Editing a minibinder against an RHS repeat-associated core domain-containing protein

The target was an RHS repeat-associated core domain-containing protein from Pseudomonadota, or possibly one domain of it.

Target sequence: DPIGLRGGLNLYQYAPNPVNWIDPLGLKCGQPEWTNHGYKHFPPKNKSWKDIIKSTKSGPAKYSPDIDIKTLEYDVFNTGTPVTNGKPWKVKDMGKVIGASEGKESQWVRVELSGGTIHGHPISIDEFRRLTTS

Starting minibinder: GPGAEAFRRISNPRMRIFWMRVNRLQNIVVILLASTRKDPRAQRRLEKIWVILQEIARFLLSQ

All structures and binding outcomes here were computed predictions, with no experiment behind them.

The first design made two edits to the binder, V30E and E47D, and the predicted outcome was a decline in binding. V30, on the binder's second helix, had rested against target P32 and G116. Glutamate gave up those contacts for a salt bridge to target K28. On the third helix, D47 kept the contact with target P88, added L113 and S114, and hydrogen-bonded to the backbone of G115 and G116. The binder sat differently, and the new polar bonds apparently did not repay what was lost. The start remained the working design.

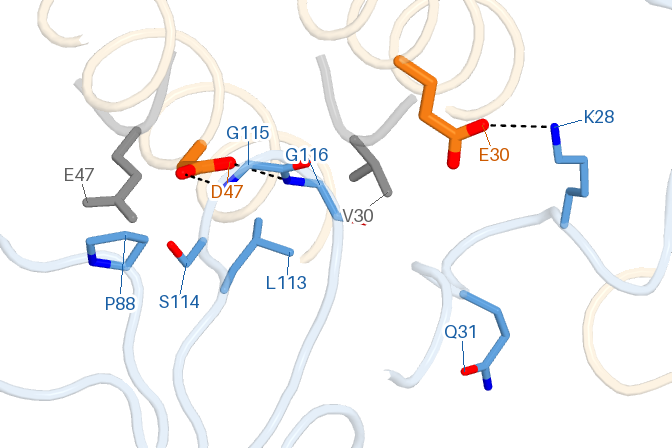
E47D and V30E, with old side chains in gray, new ones in orange, and target residues including K28, P88 and G115 in blue. Here and below, any dashes link polar atoms that lie close in one sampled model; a bond that most other predictions lack is treated as absent in the text.

When P2L and E47M were introduced into the working design, predicted binding was greatly weakened. P2, in the binder's opening loop, had touched target N78, and E47 had lain against target P88. The variant could not be placed reliably on the target, so there were no new contacts to explain the loss.

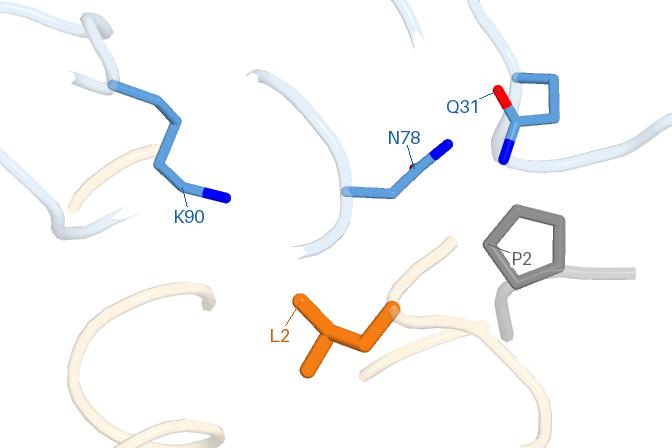
P2L, overlaid on the earlier pose, with target Q31, N78 and K90.

M20Y, N23D, L33H and R37Y together were likely a large setback. Binder M20 and N23 had no stable contacts, but L33 had packed against target L113 and G115, and R37, in the following loop, had hydrogen-bonded to the G115 backbone. No dependable complex emerged. A polar ring in place of leucine and the removal of arginine's flexible hydrogen-bond donor were both plausible causes.

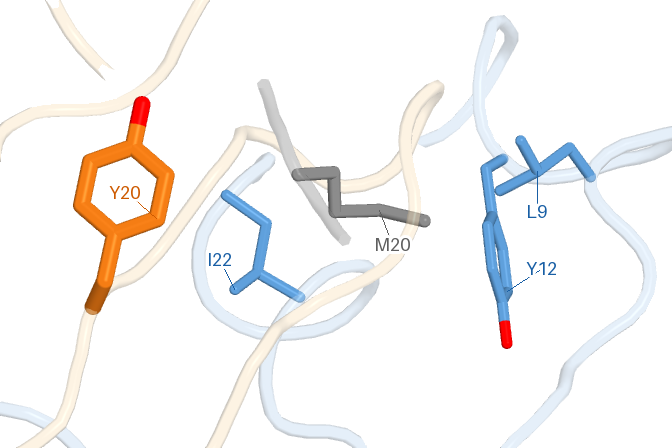
M20Y, overlaid on the earlier pose, with target L9, Y12 and I22.

Owing to R21E and R58K, the modelled complex weakened sharply. Binder R21 had made no lasting contact, while R58, on the third helix, had leaned on target P82. One edit reversed a charge and the other preserved one, but with the variant's position uncertain, the contacts offered no explanation.

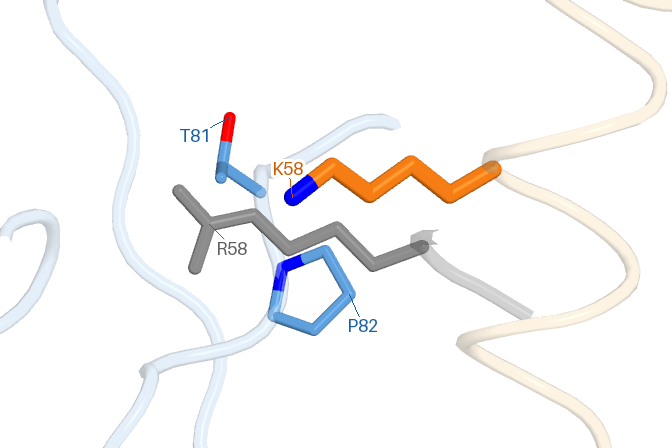
R58K with target T81 and P82.

The next design combined A4Q, R8N, R24Q and Q43R, and the result was a steep decline in predicted binding. Of these binder residues, only Q43 had even grazed the target, at G115. The variant had no well-defined placement, and the sparse earlier contacts did not account for so large a loss.

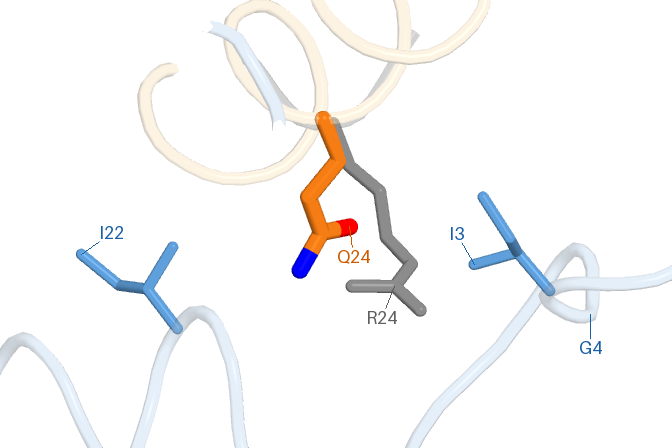
R24Q, overlaid on the earlier pose, with target I3, G4 and I22.

When L33M and R58D were introduced, predicted binding was greatly improved. Methionine kept leucine's contacts with target L113 and G115 and also reached G116, perhaps because an unbranched, flexible chain could lie closely along this glycine loop. D58 only brushed target P82, where arginine had packed. The binder shifted, and its N27 lost both packing and a backbone hydrogen bond with target C29. Neither edit could take sole credit, and both entered the working design.

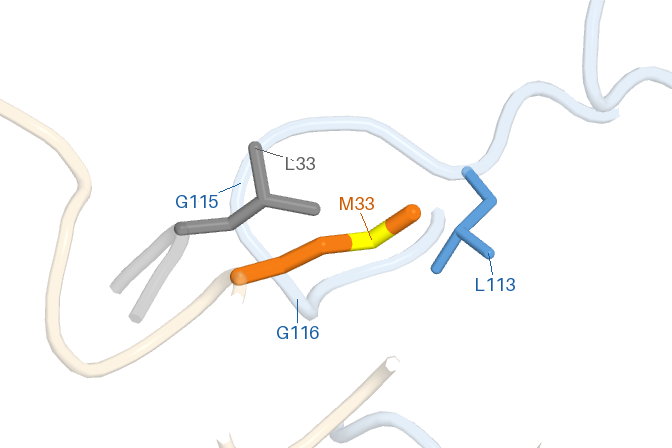
L33M with target L113, G115 and G116.

M33Y with E47D was likely a major setback. Binder M33 had fitted against target L113, G115 and G116, and E47 against P88, but the variant found no reliable position. A rigid tyrosine ring may have been too bulky beside the glycine loop, although the shorter acid at binder position 47 could also have contributed.

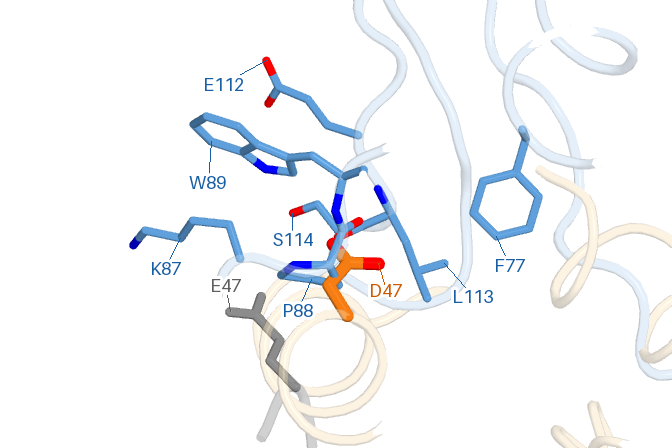
E47D, overlaid on the earlier pose, with target residues including P88, W89 and L113.

With E47R and D58N, the computed complex became much weaker. Binder E47 had contacted target P88, and D58 had skimmed P82. No trustworthy contacts were available for their replacements. Both edits removed negative charge, which might have been unwelcome near target K87 and K90.

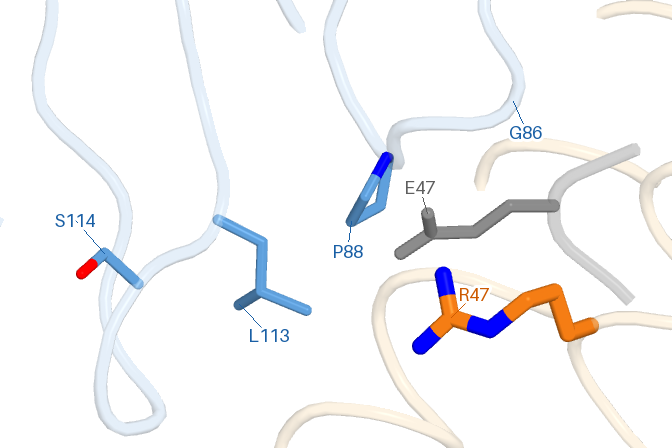
E47R with target G86, P88, L113 and S114.

Another design carried N27R and E47Q, and predicted binding declined. Binder R27 touched target G30 as asparagine had, and Q47 touched target P88 as glutamate had. The binder moved somewhat, but the unchanged partners did not explain the loss. Added positive charge was again a possible factor.

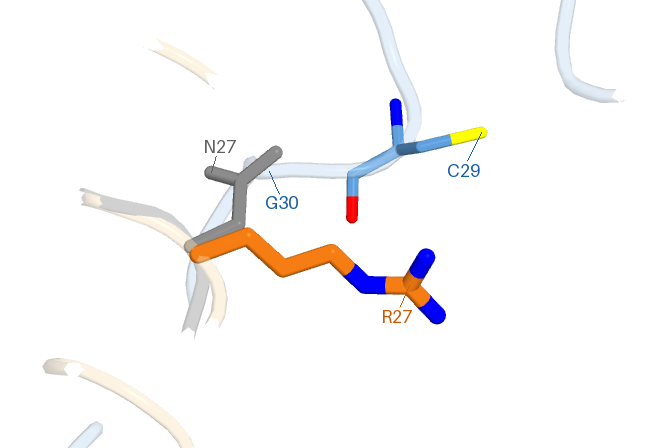
N27R with target C29 and G30, the old binder overlaid on the new pose.

When N27V, I31Q, A34L and W50L were introduced, predicted binding fell a long way. W50, on the binder's third helix, had spanned target F77, P88 and L113, a hydrophobic patch well suited to a broad indole ring. Binder N27 had touched target G30, A34 had grazed the target's glycine loop, and I31 had no regular partner. Leucine may have covered the patch too poorly, but the variant's uncertain placement and its other edits left the cause open.

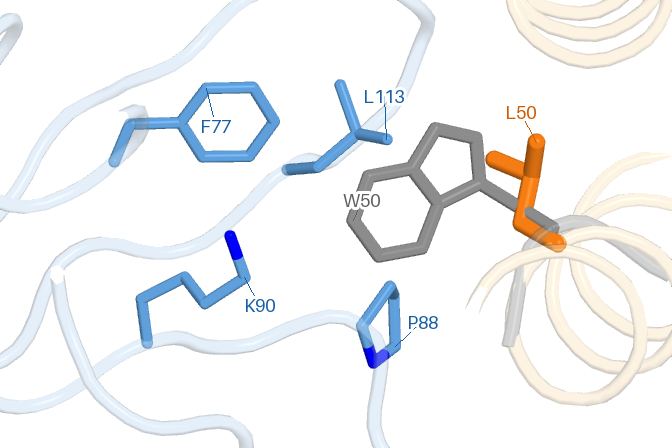
W50L, overlaid on the earlier pose, with target F77, P88, K90 and L113.

R24P with M33I was likely a severe setback. Binder R24 had no stable contact, but it lay within the second helix, where proline would remove a backbone hydrogen bond and could cause a kink. Isoleucine, branched close to the backbone, might also have followed target L113, G115 and G116 less well than methionine. There was no dependable structure to distinguish these ideas.

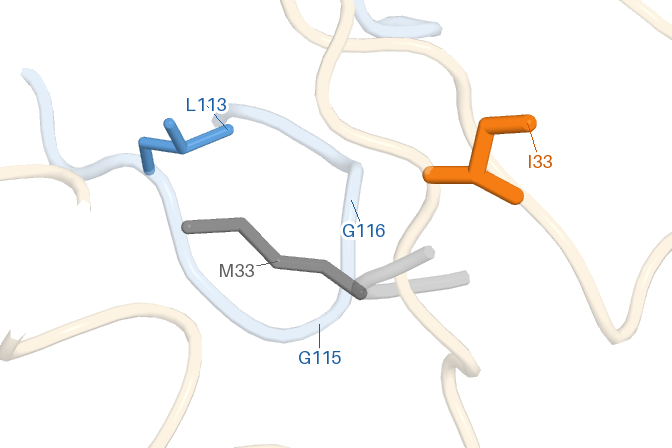
M33I, overlaid on the earlier pose, with target L113, G115 and G116.

Owing to I17L, R21F, V30A and W50F, the modelled complex weakened. Binder positions 17 and 21 had no consistent contacts before or after. A30 retained target P32 and L113 but lost G116, while F50 still met target F77, P88 and L113. The binder adopted a different pose, and the smaller side chains may have filled the space less completely despite keeping most partners.

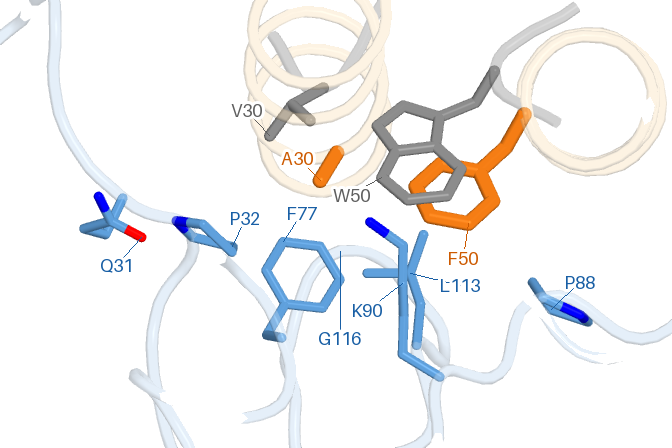
W50F and V30A with target residues including P32, F77, P88 and L113.

The edits V30T, W50V, V51T and Q54W were made together, and the predicted outcome was a large decline. Binder V50 held only target L113, giving up F77 and P88. As the binder shifted, T30 lost target L113, T51 lost target K87, and M33 lost target G116. Binder W54 added target F77, P88 and W89 to glutamine's partners, P82 and K90. A large ring one helical turn away apparently could not make up for the thinner packing elsewhere.

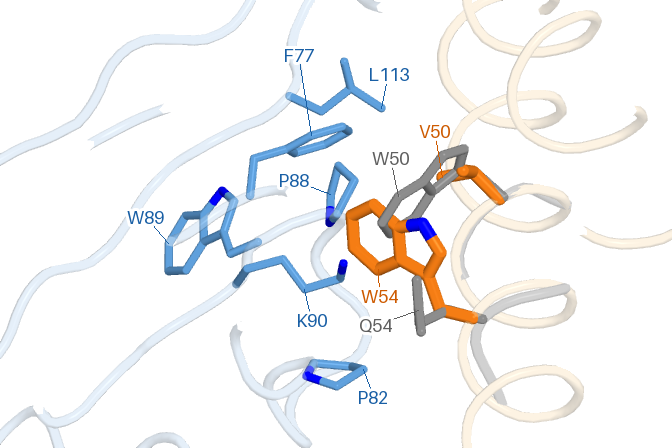
Q54W and W50V with target residues including F77, P88 and K90, the old binder overlaid on the new pose.

When N27T and D58N were introduced, predicted binding was essentially unchanged. Despite a shift, binder T27 still met target G30, and N58 still lightly touched P82. The edits were not kept. Because D58N was tolerated here, E47R became the likelier cause of the earlier loss when those two were paired.

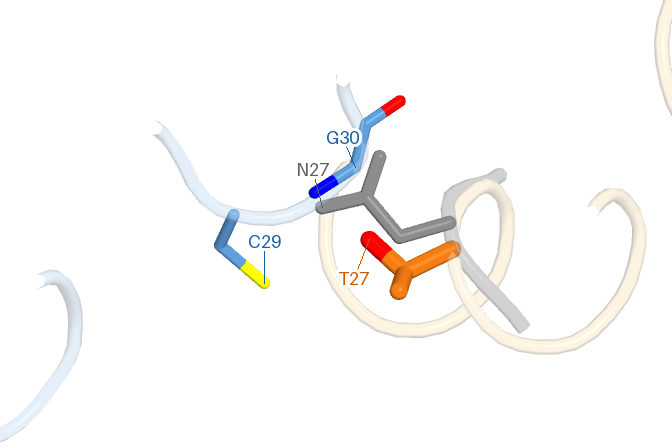
N27T with target C29 and G30, the old binder overlaid on the new pose.

R24D, N27R, E47V and Q54I were likely a heavy setback. Binder N27 had contacted target G30, E47 had met target P88, and Q54 had lain against target P82 and K90, while R24 had no steady partner. The variant could not be positioned with any certainty, so no single contact could be blamed.

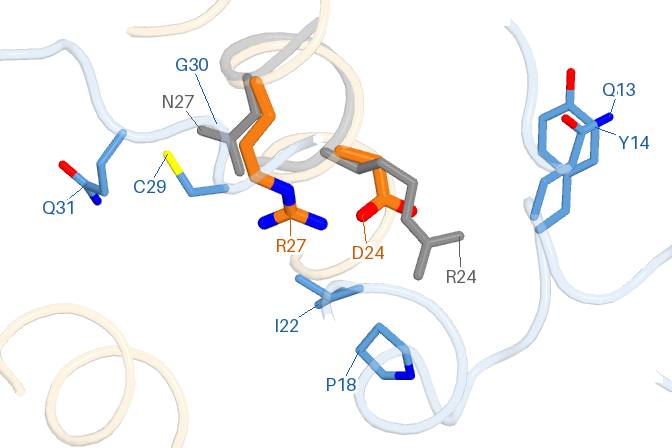
N27R and R24D, overlaid on the earlier pose, with target residues including I22, C29 and G30.

With M20Q and M33Q, the computed complex weakened greatly. Binder position 20 lost the contact that methionine had made with target P18. Q33 kept target G115 but let go of L113 and G116, and the binder took up a different pose. Glutamine is close to methionine in length but ends in a polar amide, which suggested that nonpolar character mattered at one or both sites.

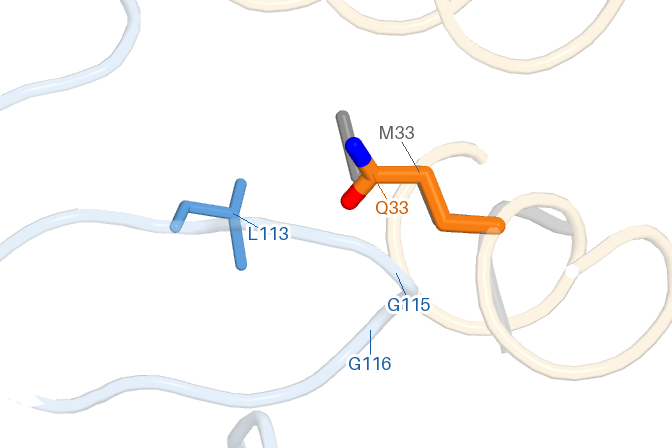
M33Q with target L113, G115 and G116, the old binder overlaid on the new pose.

The next design paired Q54S with E55H, and the outcome was an improvement in predicted binding. Serine only grazed target P82 and K90, where glutamine had packed. Binder E55 had no stable contact, whereas H55 lay against target P82 and hydrogen-bonded to the backbone of V83, a dual role that suited a flat, polar ring. As the binder shifted, its I31, W50 and V51 gained contacts with target G30, K90 and G86, respectively. The smaller serine may have made room for this, though the edits were not tested apart. Both joined the working design.

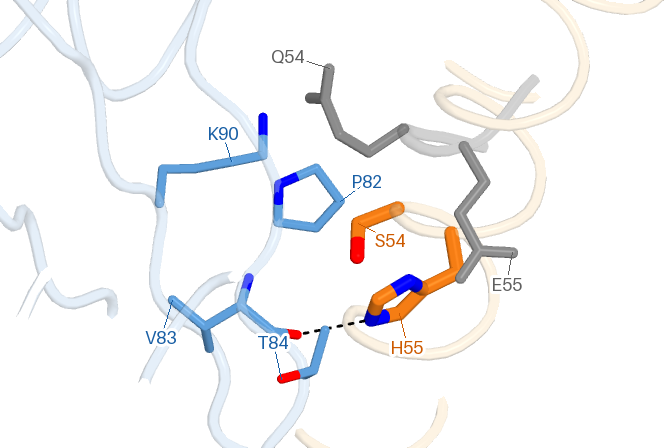
Q54S and E55H with target P82, V83, T84 and K90.

When A4L, A6Q, I17R and M20V were introduced, predicted binding was improved. Neither alanine, on the binder's first helix, had made a lasting contact. Now L4 packed against the nonpolar target residues P24 and L25, while Q6 hydrogen-bonded to the backbone of target N78 and touched T79. Binder position 17 stayed unengaged, and position 20 traded a faint contact with target W21 for faint ones with L25 and L27. The pose shifted, bringing binder P2 against target L27 and K28, and binder F7 against target L25. Recruiting the first helix was a plausible source of the gain, and all four edits were carried forward.

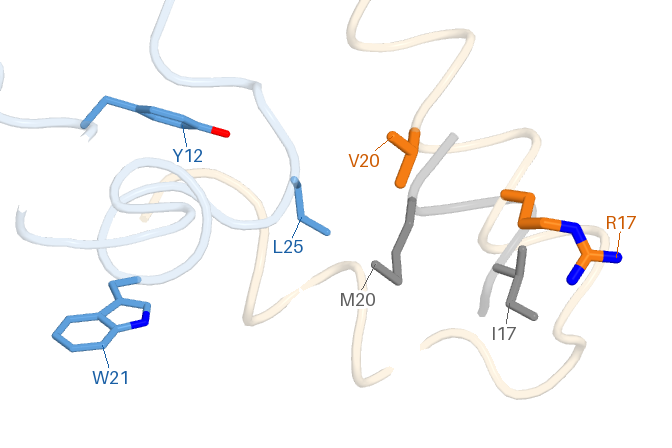
M20V and I17R with target Y12, W21 and L25.

Q6I with V51L was likely a setback. Isoleucine kept target T79 but could not supply glutamine's hydrogen bond to N78, and binder L51 kept target G86 but lost P88. Binder P2 exchanged target L27 and K28 for T79, and binder V30 lost target G116. Closer packing of binder S54 against target P82 apparently did not offset these losses, and the edits were dropped.

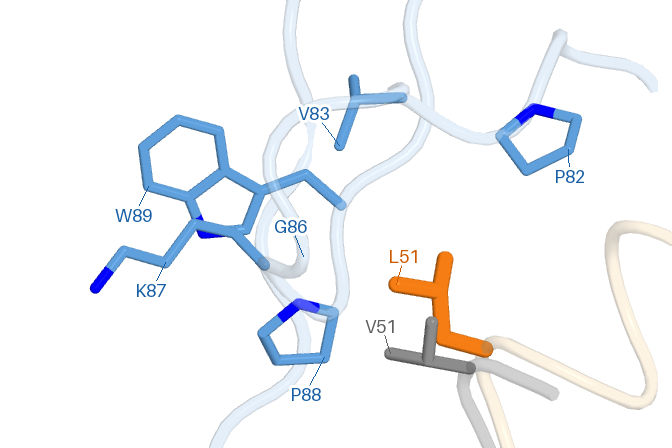
V51L with target residues including G86, K87 and P88.

The best design overall therefore carried A4L, A6Q, I17R, M20V, L33M, Q54S, E55H and R58D. It was predicted to bind far better than the start, and its interface was modelled with confidence.

Final sequence: GPGLEQFRRISNPRMRRFWVRVNRLQNIVVILMASTRKDPRAQRRLEKIWVILSHIADFLLSQ

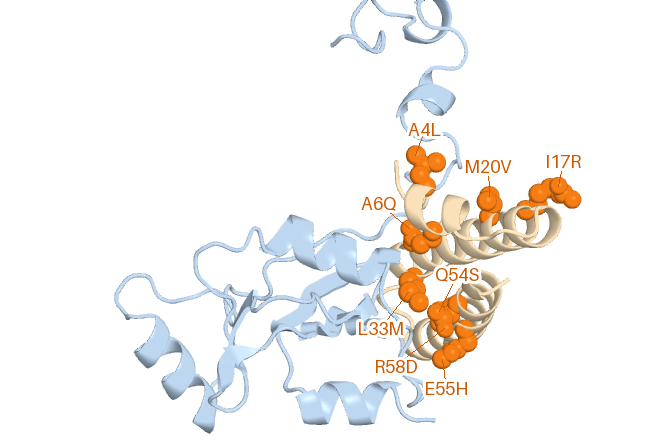
The whole final complex, with the target in pale blue, the binder in pale orange, and side chains that differ from the start as orange spheres.

Against this target, the predictions favored a closely fitted hydrophobic center. Binder W50 covered target F77, P88, K90 and L113, flanked by compact valines at positions 30 and 51 and a flexible methionine at 33 beside the glycine loop. Glutamate at binder position 47 lay against target P88, and every design that replaced it fared worse, though always with other edits present.

Around that center, the predictions favored polar side chains that could reach the target's backbone. Binder Q6 bonded to target N78, R24 to target L25, N27 to target L27 and C29, R37 and Q43 to target G115, and H55 to target V83. Nonpolar L4 and F7 on the binder extended the interface to target L25, while a small residue at binder position 54 and an aspartate at 58 each accompanied a gain.

Since edits always came in groups, the cautions rested on inference. The predictions favored avoiding smaller side chains at binder position 50, polar, aromatic or beta-branched ones at 33, and replacements for R24, V30, E47 or V51. They also argued against gaining a salt bridge or a new aromatic contact at the cost of the central packing.